# Reading an antibody interface with a histidine kinase domain protein

The target is a signal transduction histidine kinase dimerisation/phosphoacceptor domain-containing protein.

Target sequence: MKHEFVNPLKPIGYVEPEVLQHEAAVRLFIGRVATLVDELDSAARTVNADSPATARHLRLVSQQMSAMALTALETWPKGPRRS

Starting antibody Fv, numbered sequentially along each chain: VH: EVQLVESGGGLVQPGGSLRLSCAASGFEFFIFKMNWVRQAPGKGLEWVGEINLKVKGYTTHYAESVKGRFTISRDDSKNSLYLQMNSLKTEDTAVYYCARGGFFFKAYPELASGLDPWGQGTTVTVSS VL: DIVMTQTPLSLSVTPGQPASISCKSSQSLVDEDGDTLLNWVLQKPGQSPQRLIYEASNRSSGVPDRFSGSGSGTDFTLKISRVEAEDVGVYYCMQYLSLTTFGQGTKLEIK

Predicted structure:
Amino acid sequence: MKHEFVNPLKPIGYVEPEVLQHEAAVRLFIGRVATLVDELDSAARTVNADSPATARHLRLVSQQMSAMALTALETWPKGPRRS
Amino acid sequence: EVQLVESGGGLVQPGGSLRLSCAASGFEFFIFKMNWVRQAPGKGLEWVGEINLKVKGYTTHYAESVKGRFTISRDDSKNSLYLQMNSLKTEDTAVYYCARGGFFFKAYPELASGLDPWGQGTTVTVSS
Amino acid sequence: DIVMTQTPLSLSVTPGQPASISCKSSQSLVDEDGDTLLNWVLQKPGQSPQRLIYEASNRSSGVPDRFSGSGSGTDFTLKISRVEAEDVGVYYCMQYLSLTTFGQGTKLEIK
Repeated sequence: MKHEFVNPLKPIGYVEPEVLQHEAAVRLFIGRVATLVDELDSAARTVNADSPATARHLRLVSQQMSAMALTALETWPKGPRRS
Repeated sequence: EVQLVESGGGLVQPGGSLRLSCAASGFEFFIFKMNWVRQAPGKGLEWVGEINLKVKGYTTHYAESVKGRFTISRDDSKNSLYLQMNSLKTEDTAVYYCARGGFFFKAYPELASGLDPWGQGTTVTVSS
Repeated sequence: DIVMTQTPLSLSVTPGQPASISCKSSQSLVDEDGDTLLNWVLQKPGQSPQRLIYEASNRSSGVPDRFSGSGSGTDFTLKISRVEAEDVGVYYCMQYLSLTTFGQGTKLEIK
């Protein structure tokens, strides 16, 4: 991305389209991970009585996916106010 | 840092309508449930209702005292929570707070437990 | 609906002395994962509520260590080891297992 061109007519609060697209992609990713985490937690509860070891493994994967989502929220850009 | 700012309170007659807003900043609004809680003058806290995430279909739940009269909505693109109040009664007179609900990921229990933080409140007075 | 009952409803404490507030729920607050869904909230005079304790016993970030929560199932306690002037206000327990409900509040005063 090149930032050599500045449009002097940009309104205050203007955000480049590719920054807005990136934020939308992060939100979509987080939403999909949230769905998978919910499914993993539900599956763990379903199998817990019959297979506690499997339930523990599903909860571990769910926790790891939750950590990935949090990292994405913390490290991905939020918009034009960066710096 | 994390802020919630309510607005839209005022004086309204019984039977009237009012719409409250809550502007959120400093956190990723879209991944938190959101709540309205009210406090009548000299009384305790009373939960009004909640709204879930987009990924959960924006489902809502309400206290019995307001069900059918109040509607909660949210706009994730504006980081905003709303409370539409219809058929207002004198007993709806209160300070209305928005409060951040639980973070979706339960592996983070402090965030997942919810009702933290709270806004400053907006006053609704329903009087003849 | 889950009913939350606090005792006492009013408490007057000499500064530096301990305080204890009880909360009972009409049913267990333990969820499917074994977590206890009980928070304690403080509303200081003229201020918005603030959360002190989550999941019955964990202090929220920034809350002084003189506050502690305990209990499980249906019986919960908030303790303040040494009450300070800034601790005055109304303390609420609340459950978030099924919808959300608050106790009646306990007003803490300095005598």

Every structure and binding outcome here is a computed prediction, with no experiment behind it.

## VH CDR-H3 and the target's helical surface

The first variant carries VH A107->Y and, computationally, binds comparably to the starting design. The alanine only grazes target Q63 and S66, whereas the tyrosine rests against D41, S62 and Q63 and hydrogen-bonds to D41. Elsewhere, VH I31 loses target I30, and VH F103 loses target L73. Gains and losses may cancel, which is a reason to read the whole interface after any swap. The starting design remains the current lead.

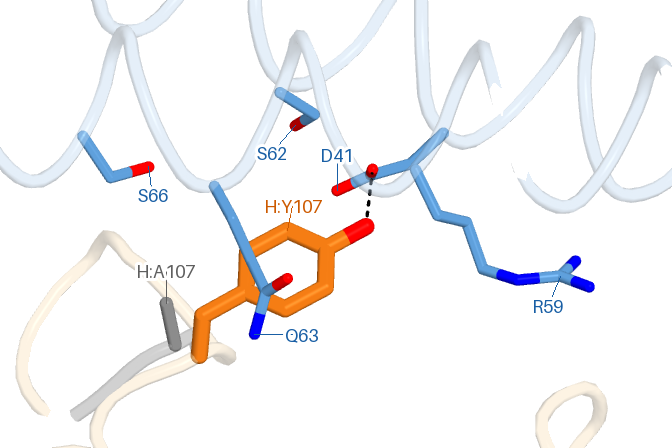
VH A107->Y near target D41, S62 and Q63, with the old side chain in gray, the new one in orange and target residues in blue. Throughout, dashed lines are the polar contacts of just the one model drawn; the text counts only contacts that most of the models share.

For this binder, VH F104->T is predicted to hinder binding. The phenylalanine lies against target A34 and D38, but the threonine variant cannot be placed on the target with confidence, so it has no contacts to inspect. A small side chain with a hydroxyl may be a poor cover for the methyl group of A34. The swap is dropped.

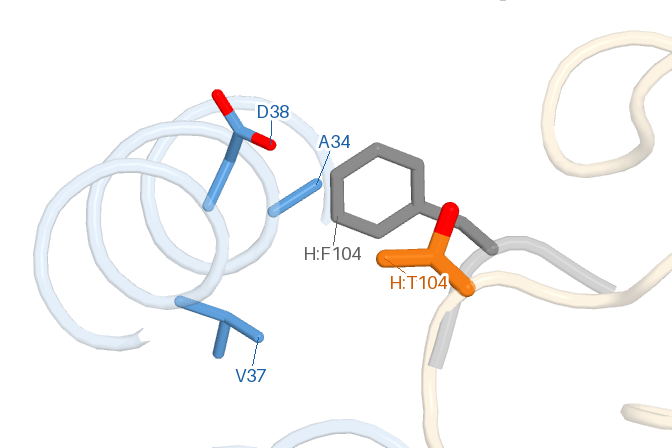
VH F104->T with target A34, V37 and D38.

Under VH F103->Y, modelled affinity for the target goes down. The original ring touches target L73, and the variant has no reliable bound arrangement. Tyrosine adds only a hydroxyl, which could be awkward beside a leucine, but the contacts do not establish a cause. The current lead keeps its phenylalanine.

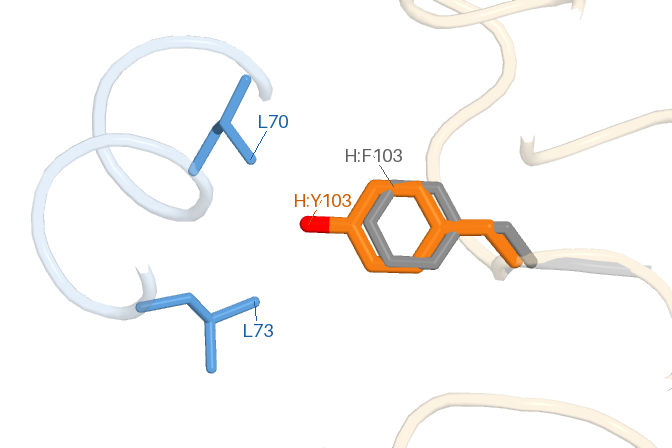
VH F103->Y with target L70 and L73.

As I read the prediction, VH F104->I/Y108->D is a loss for binding. In the current lead, VH F104 meets target A34 and D38, while VH Y108 lies on target S66 and L70. With both replaced, the binder's placement becomes uncertain. Putting a charged aspartate near a leucine could be costly, but this variant cannot divide the blame between its two swaps. The pair is set aside.

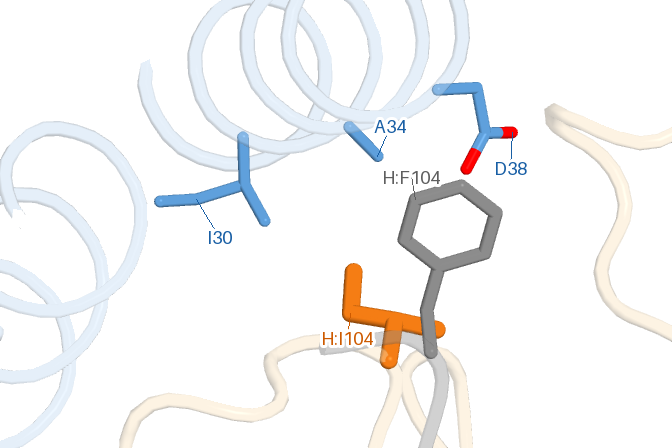
VH F104->I, one swap of the pair, with target I30, A34 and D38.

With VH F105->V, the binder is expected to engage the target far less readily. This phenylalanine spans two stretches of the target, touching I30, V33, A34 and V37 on one side and S66 and A69 on the other. The valine variant yields no trustworthy complex. Valine is also hydrophobic, so the likely problem is that a short, branched side chain cannot fill the space the ring occupies. VH F105 stays.

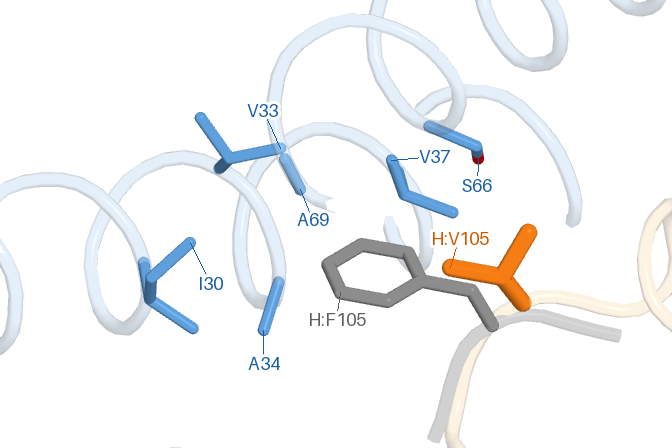
VH F105->V with target I30, V33, A34, V37, S66 and A69.

## VH CDR-H2 alongside CDR-H3

Binding is next evaluated for VH V55->Y, which helps in the model. Valine only brushes target G31, A34 and T35. Tyrosine settles against these and D38, and also hydrogen-bonds to D38. Glycine and alanine leave a helix surface open enough for a flat ring, and a hydroxyl pairs well with a carboxylate, which together plausibly explain the gain.

Nearby contacts shift too: VH F104 picks up target I30 as VH I31 and F105 release it, and VH F103 leaves target L73. This variant becomes the current lead.

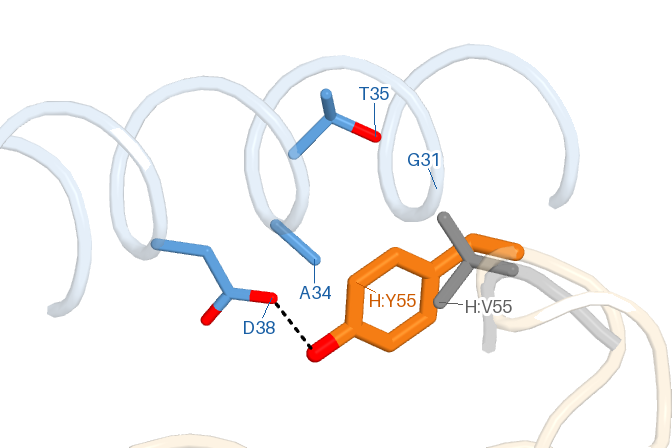
VH V55->Y with target G31, A34, T35 and D38.

Computationally, the binder carrying VH F103->V binds about as well as the current lead. The phenylalanine, which now sits on target L70, gives way to a valine with no lasting target contact. VH Y108 gains target A67, while VH F105 loses target A34, V37 and A69. The contacts do not explain why those losses cost so little, but a ring at VH 103 appears dispensable here. The swap is not carried forward.

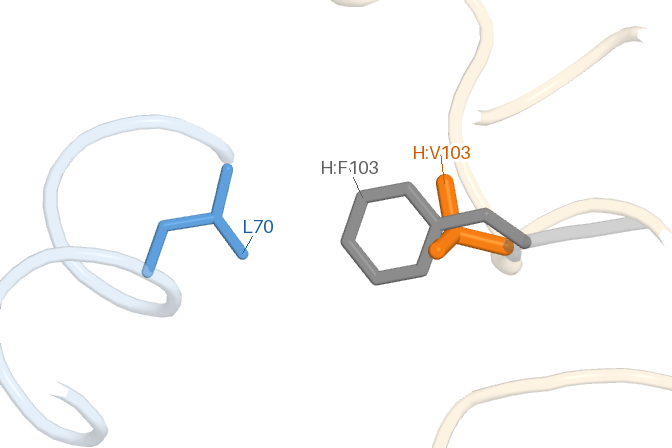
VH F103->V with target L70.

For this binder, VH Y55->R/F105->I is predicted to hinder binding severely. It removes both the tyrosine bonded to target D38 and the ring lying on target A34, V37, S66 and A69, and no dependable complex emerges. Arginine could in principle pair with D38, but nothing here shows that it does. Either swap or both may be responsible, and neither is kept.

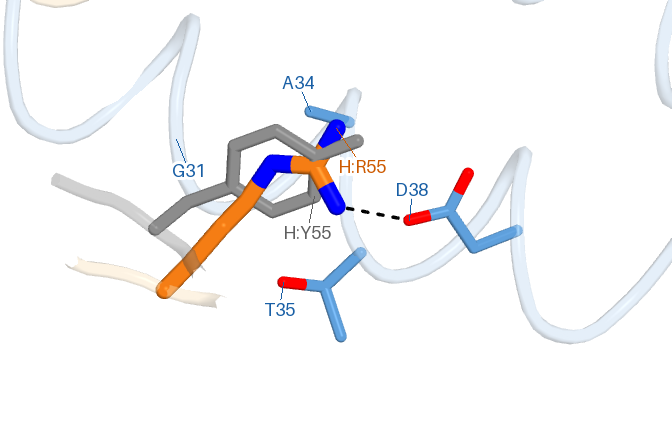
VH Y55->R, one swap of the pair, with target G31, A34, T35 and D38.

## VL CDR-L1 and the VH loops

Under VH F103->Y/VL E32->Y, computed affinity goes down. At VH 103, tyrosine touches target L70 just as phenylalanine does. VL E32 forms a salt bridge with target R45, whereas its neutral replacement only lies against R45 and N48. The neighboring VL D33 loses its own bridge to R45, although VH F105 gains target V33.

Lost charge pairing is a reasonable explanation. However, VH F103->Y alone is unfavorable in the starting design, so it may contribute here as well. The current lead is unchanged.

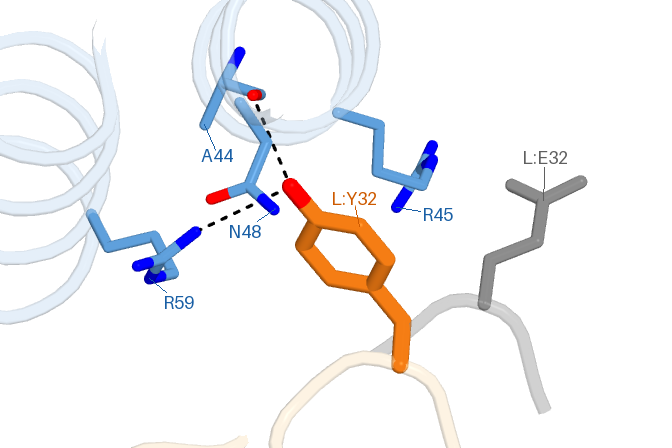
VL E32->Y, one swap of the pair, with target R45 and N48.

I read VH F105->N as a predicted loss for binding. Asparagine keeps contact with target V37 and S66 and adds hydrogen bonds to S62 and S66, but gives up the ring's contacts with A34 and A69. VH F104 also trades target I30 for V37. Polar groups must shed water to bond at an interface, so the new hydrogen bonds may not repay the lost nonpolar packing. The phenylalanine is retained.

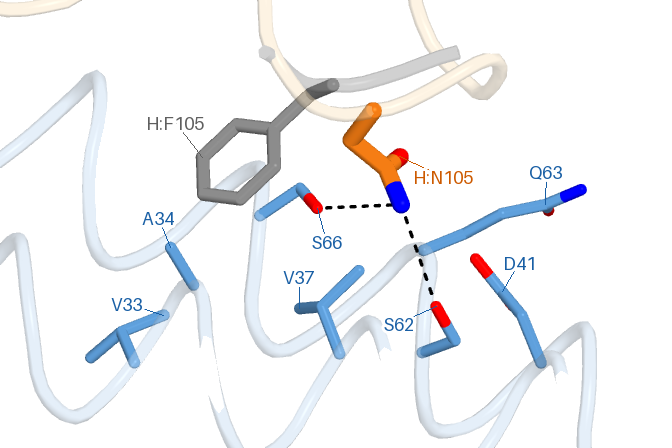
VH F105->N with target A34, V37, S62 and S66.

Given VH Y55->S/F105->H, the binder is modelled as binding far less readily. The contacts of VH Y55 along target G31, A34, T35 and D38, and of VH F105 around target V37 and S66, give way to a complex too uncertain to interpret. Serine lacks tyrosine's reach, and histidine is smaller and more polar than phenylalanine. Both differences could matter, but their effects cannot be separated, and the pair is dropped.

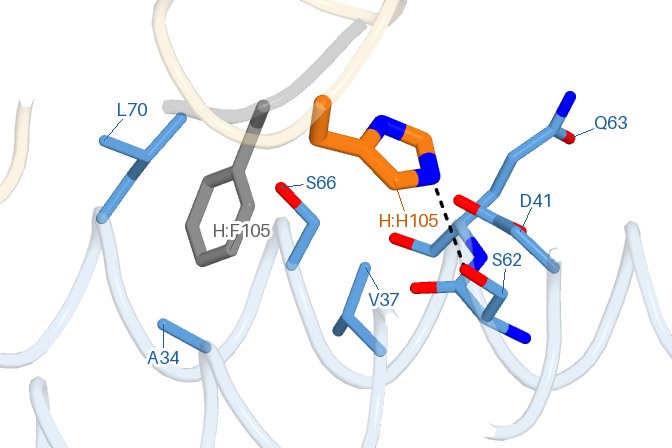
VH F105->H, one swap of the pair, with target A34, V37, S62 and S66.

Binding is then evaluated for VH K54->E/A107->Y, which is predicted to help. VH K54 has no stable target contact, and the glutamate only just reaches target R27. At VH 107, an alanine touching target Q63 becomes a tyrosine that lies against D41, S62 and Q63 and hydrogen-bonds to D41 and S62. The framework residue VH S77 also gains a backbone hydrogen bond to R82, in a target loop.

It is tempting to credit the tyrosine, yet that swap alone makes no clear difference in the starting design. Replacing a positive charge with a negative one near target R27 may matter, as may the presence of VH Y55. The credit belongs to the pair, and both swaps enter the current lead.

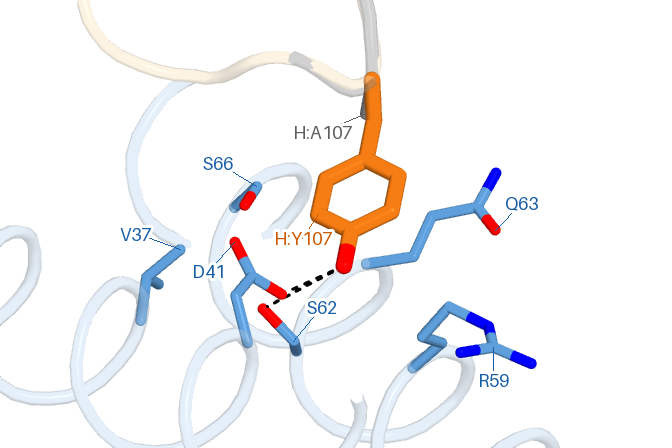
VH A107->Y, one swap of the pair, with target D41, S62 and Q63.

Computationally, the binder carrying VL D33->I compares unfavorably with the current lead. Aspartate forms a salt bridge with target R45, while isoleucine makes no persistent target contact. Because this is a single swap with no other contact changes, it offers cleaner evidence that charge pairing with R45 matters. VL D33 stays.

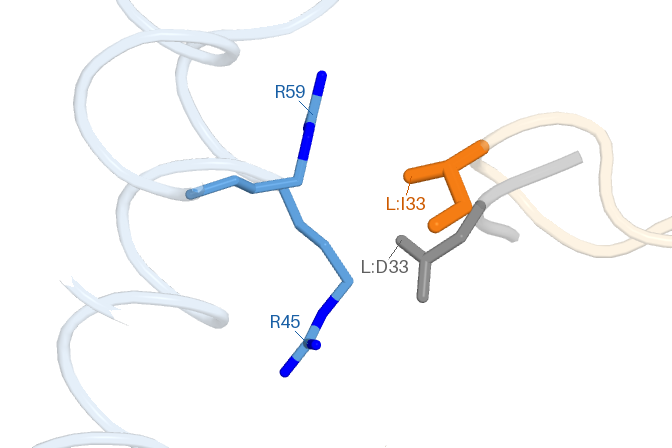
VL D33->I with target R45 and R59.

## The surface around target I30 and A34

For this binder, VH F30->Y/Y55->W is expected to hinder binding greatly. At VH 30, in CDR-H1, tyrosine keeps target R27 and L73 but loses I30. At VH 55, tryptophan keeps target G31 and A34 and gains I30, but loses T35 and D38, including the hydrogen bond. Although neither swap is isolated, the pair suggests that exchanging one aromatic residue for another can be disruptive when ring shape and polar groups matter. Neither is kept.

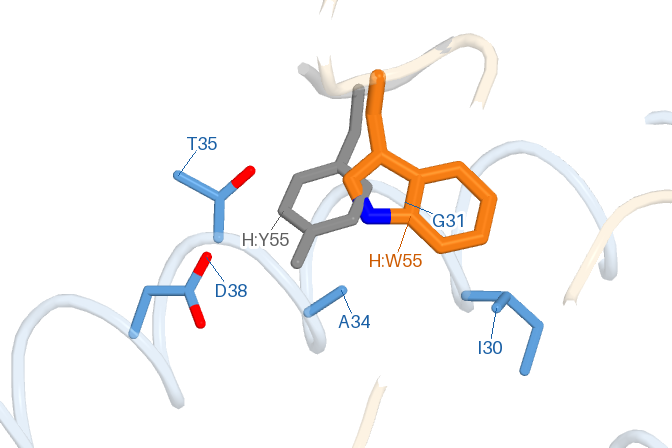
VH Y55->W, one swap of the pair, with target I30, G31, A34, T35 and D38.

Under VH F104->I, predicted affinity goes up. Phenylalanine touches target I30 and A34, whereas isoleucine touches only A34, so the contacts alone do not explain the gain. A more compact side chain may fit better beside VH Y55, which shares A34, while offering the fully nonpolar surface that threonine lacks. The earlier loss with VH F104->I/Y108->D may therefore reflect the aspartate or the different background. This variant becomes the current lead.

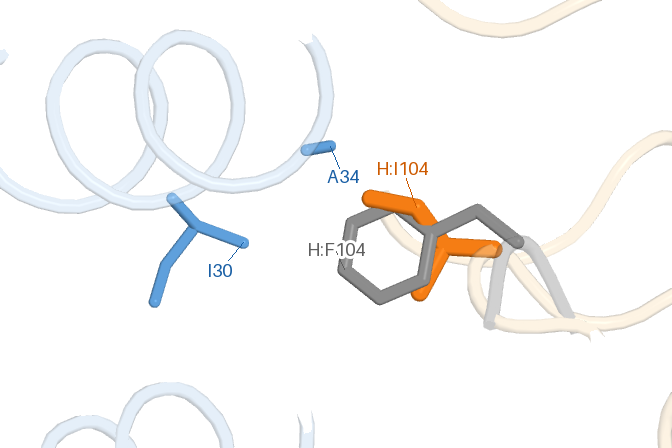
VH F104->I with target I30 and A34.

## The whole interface

The best design overall carries VH K54->E/V55->Y/F104->I/A107->Y with VL unchanged. It is predicted to bind far better than the starting design, and its interface is modelled with confidence.

Final sequence: VH: EVQLVESGGGLVQPGGSLRLSCAASGFEFFIFKMNWVRQAPGKGLEWVGEINLEYKGYTTHYAESVKGRFTISRDDSKNSLYLQMNSLKTEDTAVYYCARGGFIFKYYPELASGLDPWGQGTTVTVSS VL: DIVMTQTPLSLSVTPGQPASISCKSSQSLVDEDGDTLLNWVLQKPGQSPQRLIYEASNRSSGVPDRFSGSGSGTDFTLKISRVEAEDVGVYYCMQYLSLTTFGQGTKLEIK

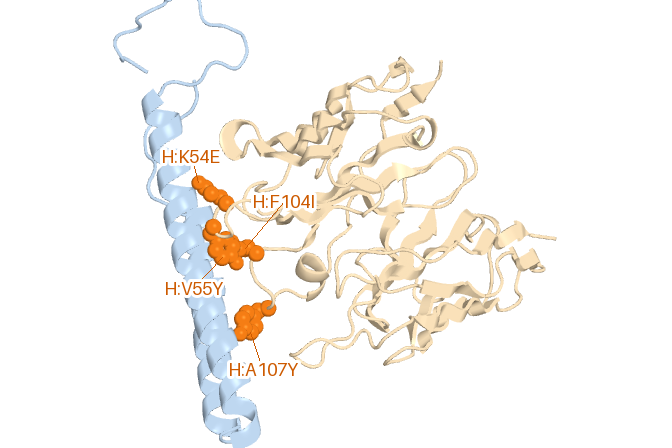
The final complex, with the target in pale blue, the binder in pale orange and side chains that differ from the start as orange spheres.

The predictions favor a binder that covers the target's helical surface with well-fitted nonpolar side chains. Phenylalanine is preferred at VH 105, where it spans target A34, V37, S66, A69 and L70. Tyrosine suits VH 55, lying along target G31, A34 and T35 and bonding to D38, and isoleucine suits VH 104 in its company. VH F30 and Y108 add packing, though neither is tested alone, while VH 103 accepts valine as well as phenylalanine.

Around this core, the predictions favor complementary polar groups: acidic VL E32 and D33 for target R45, and, as a pair, VH E54 near target R27 with VH Y107 bonded to target D41 and S62. VH K56 forms a salt bridge with target D38 in both the starting and final models, but is never varied.

They argue against shrinking VH 105 or making it polar, against threonine at VH 104 or tyrosine at VH 103, and against removing the VL acids. Every variant that replaces VH Y55 also fares much worse in the models, though always alongside another swap, so tyrosine remains the best-supported choice there.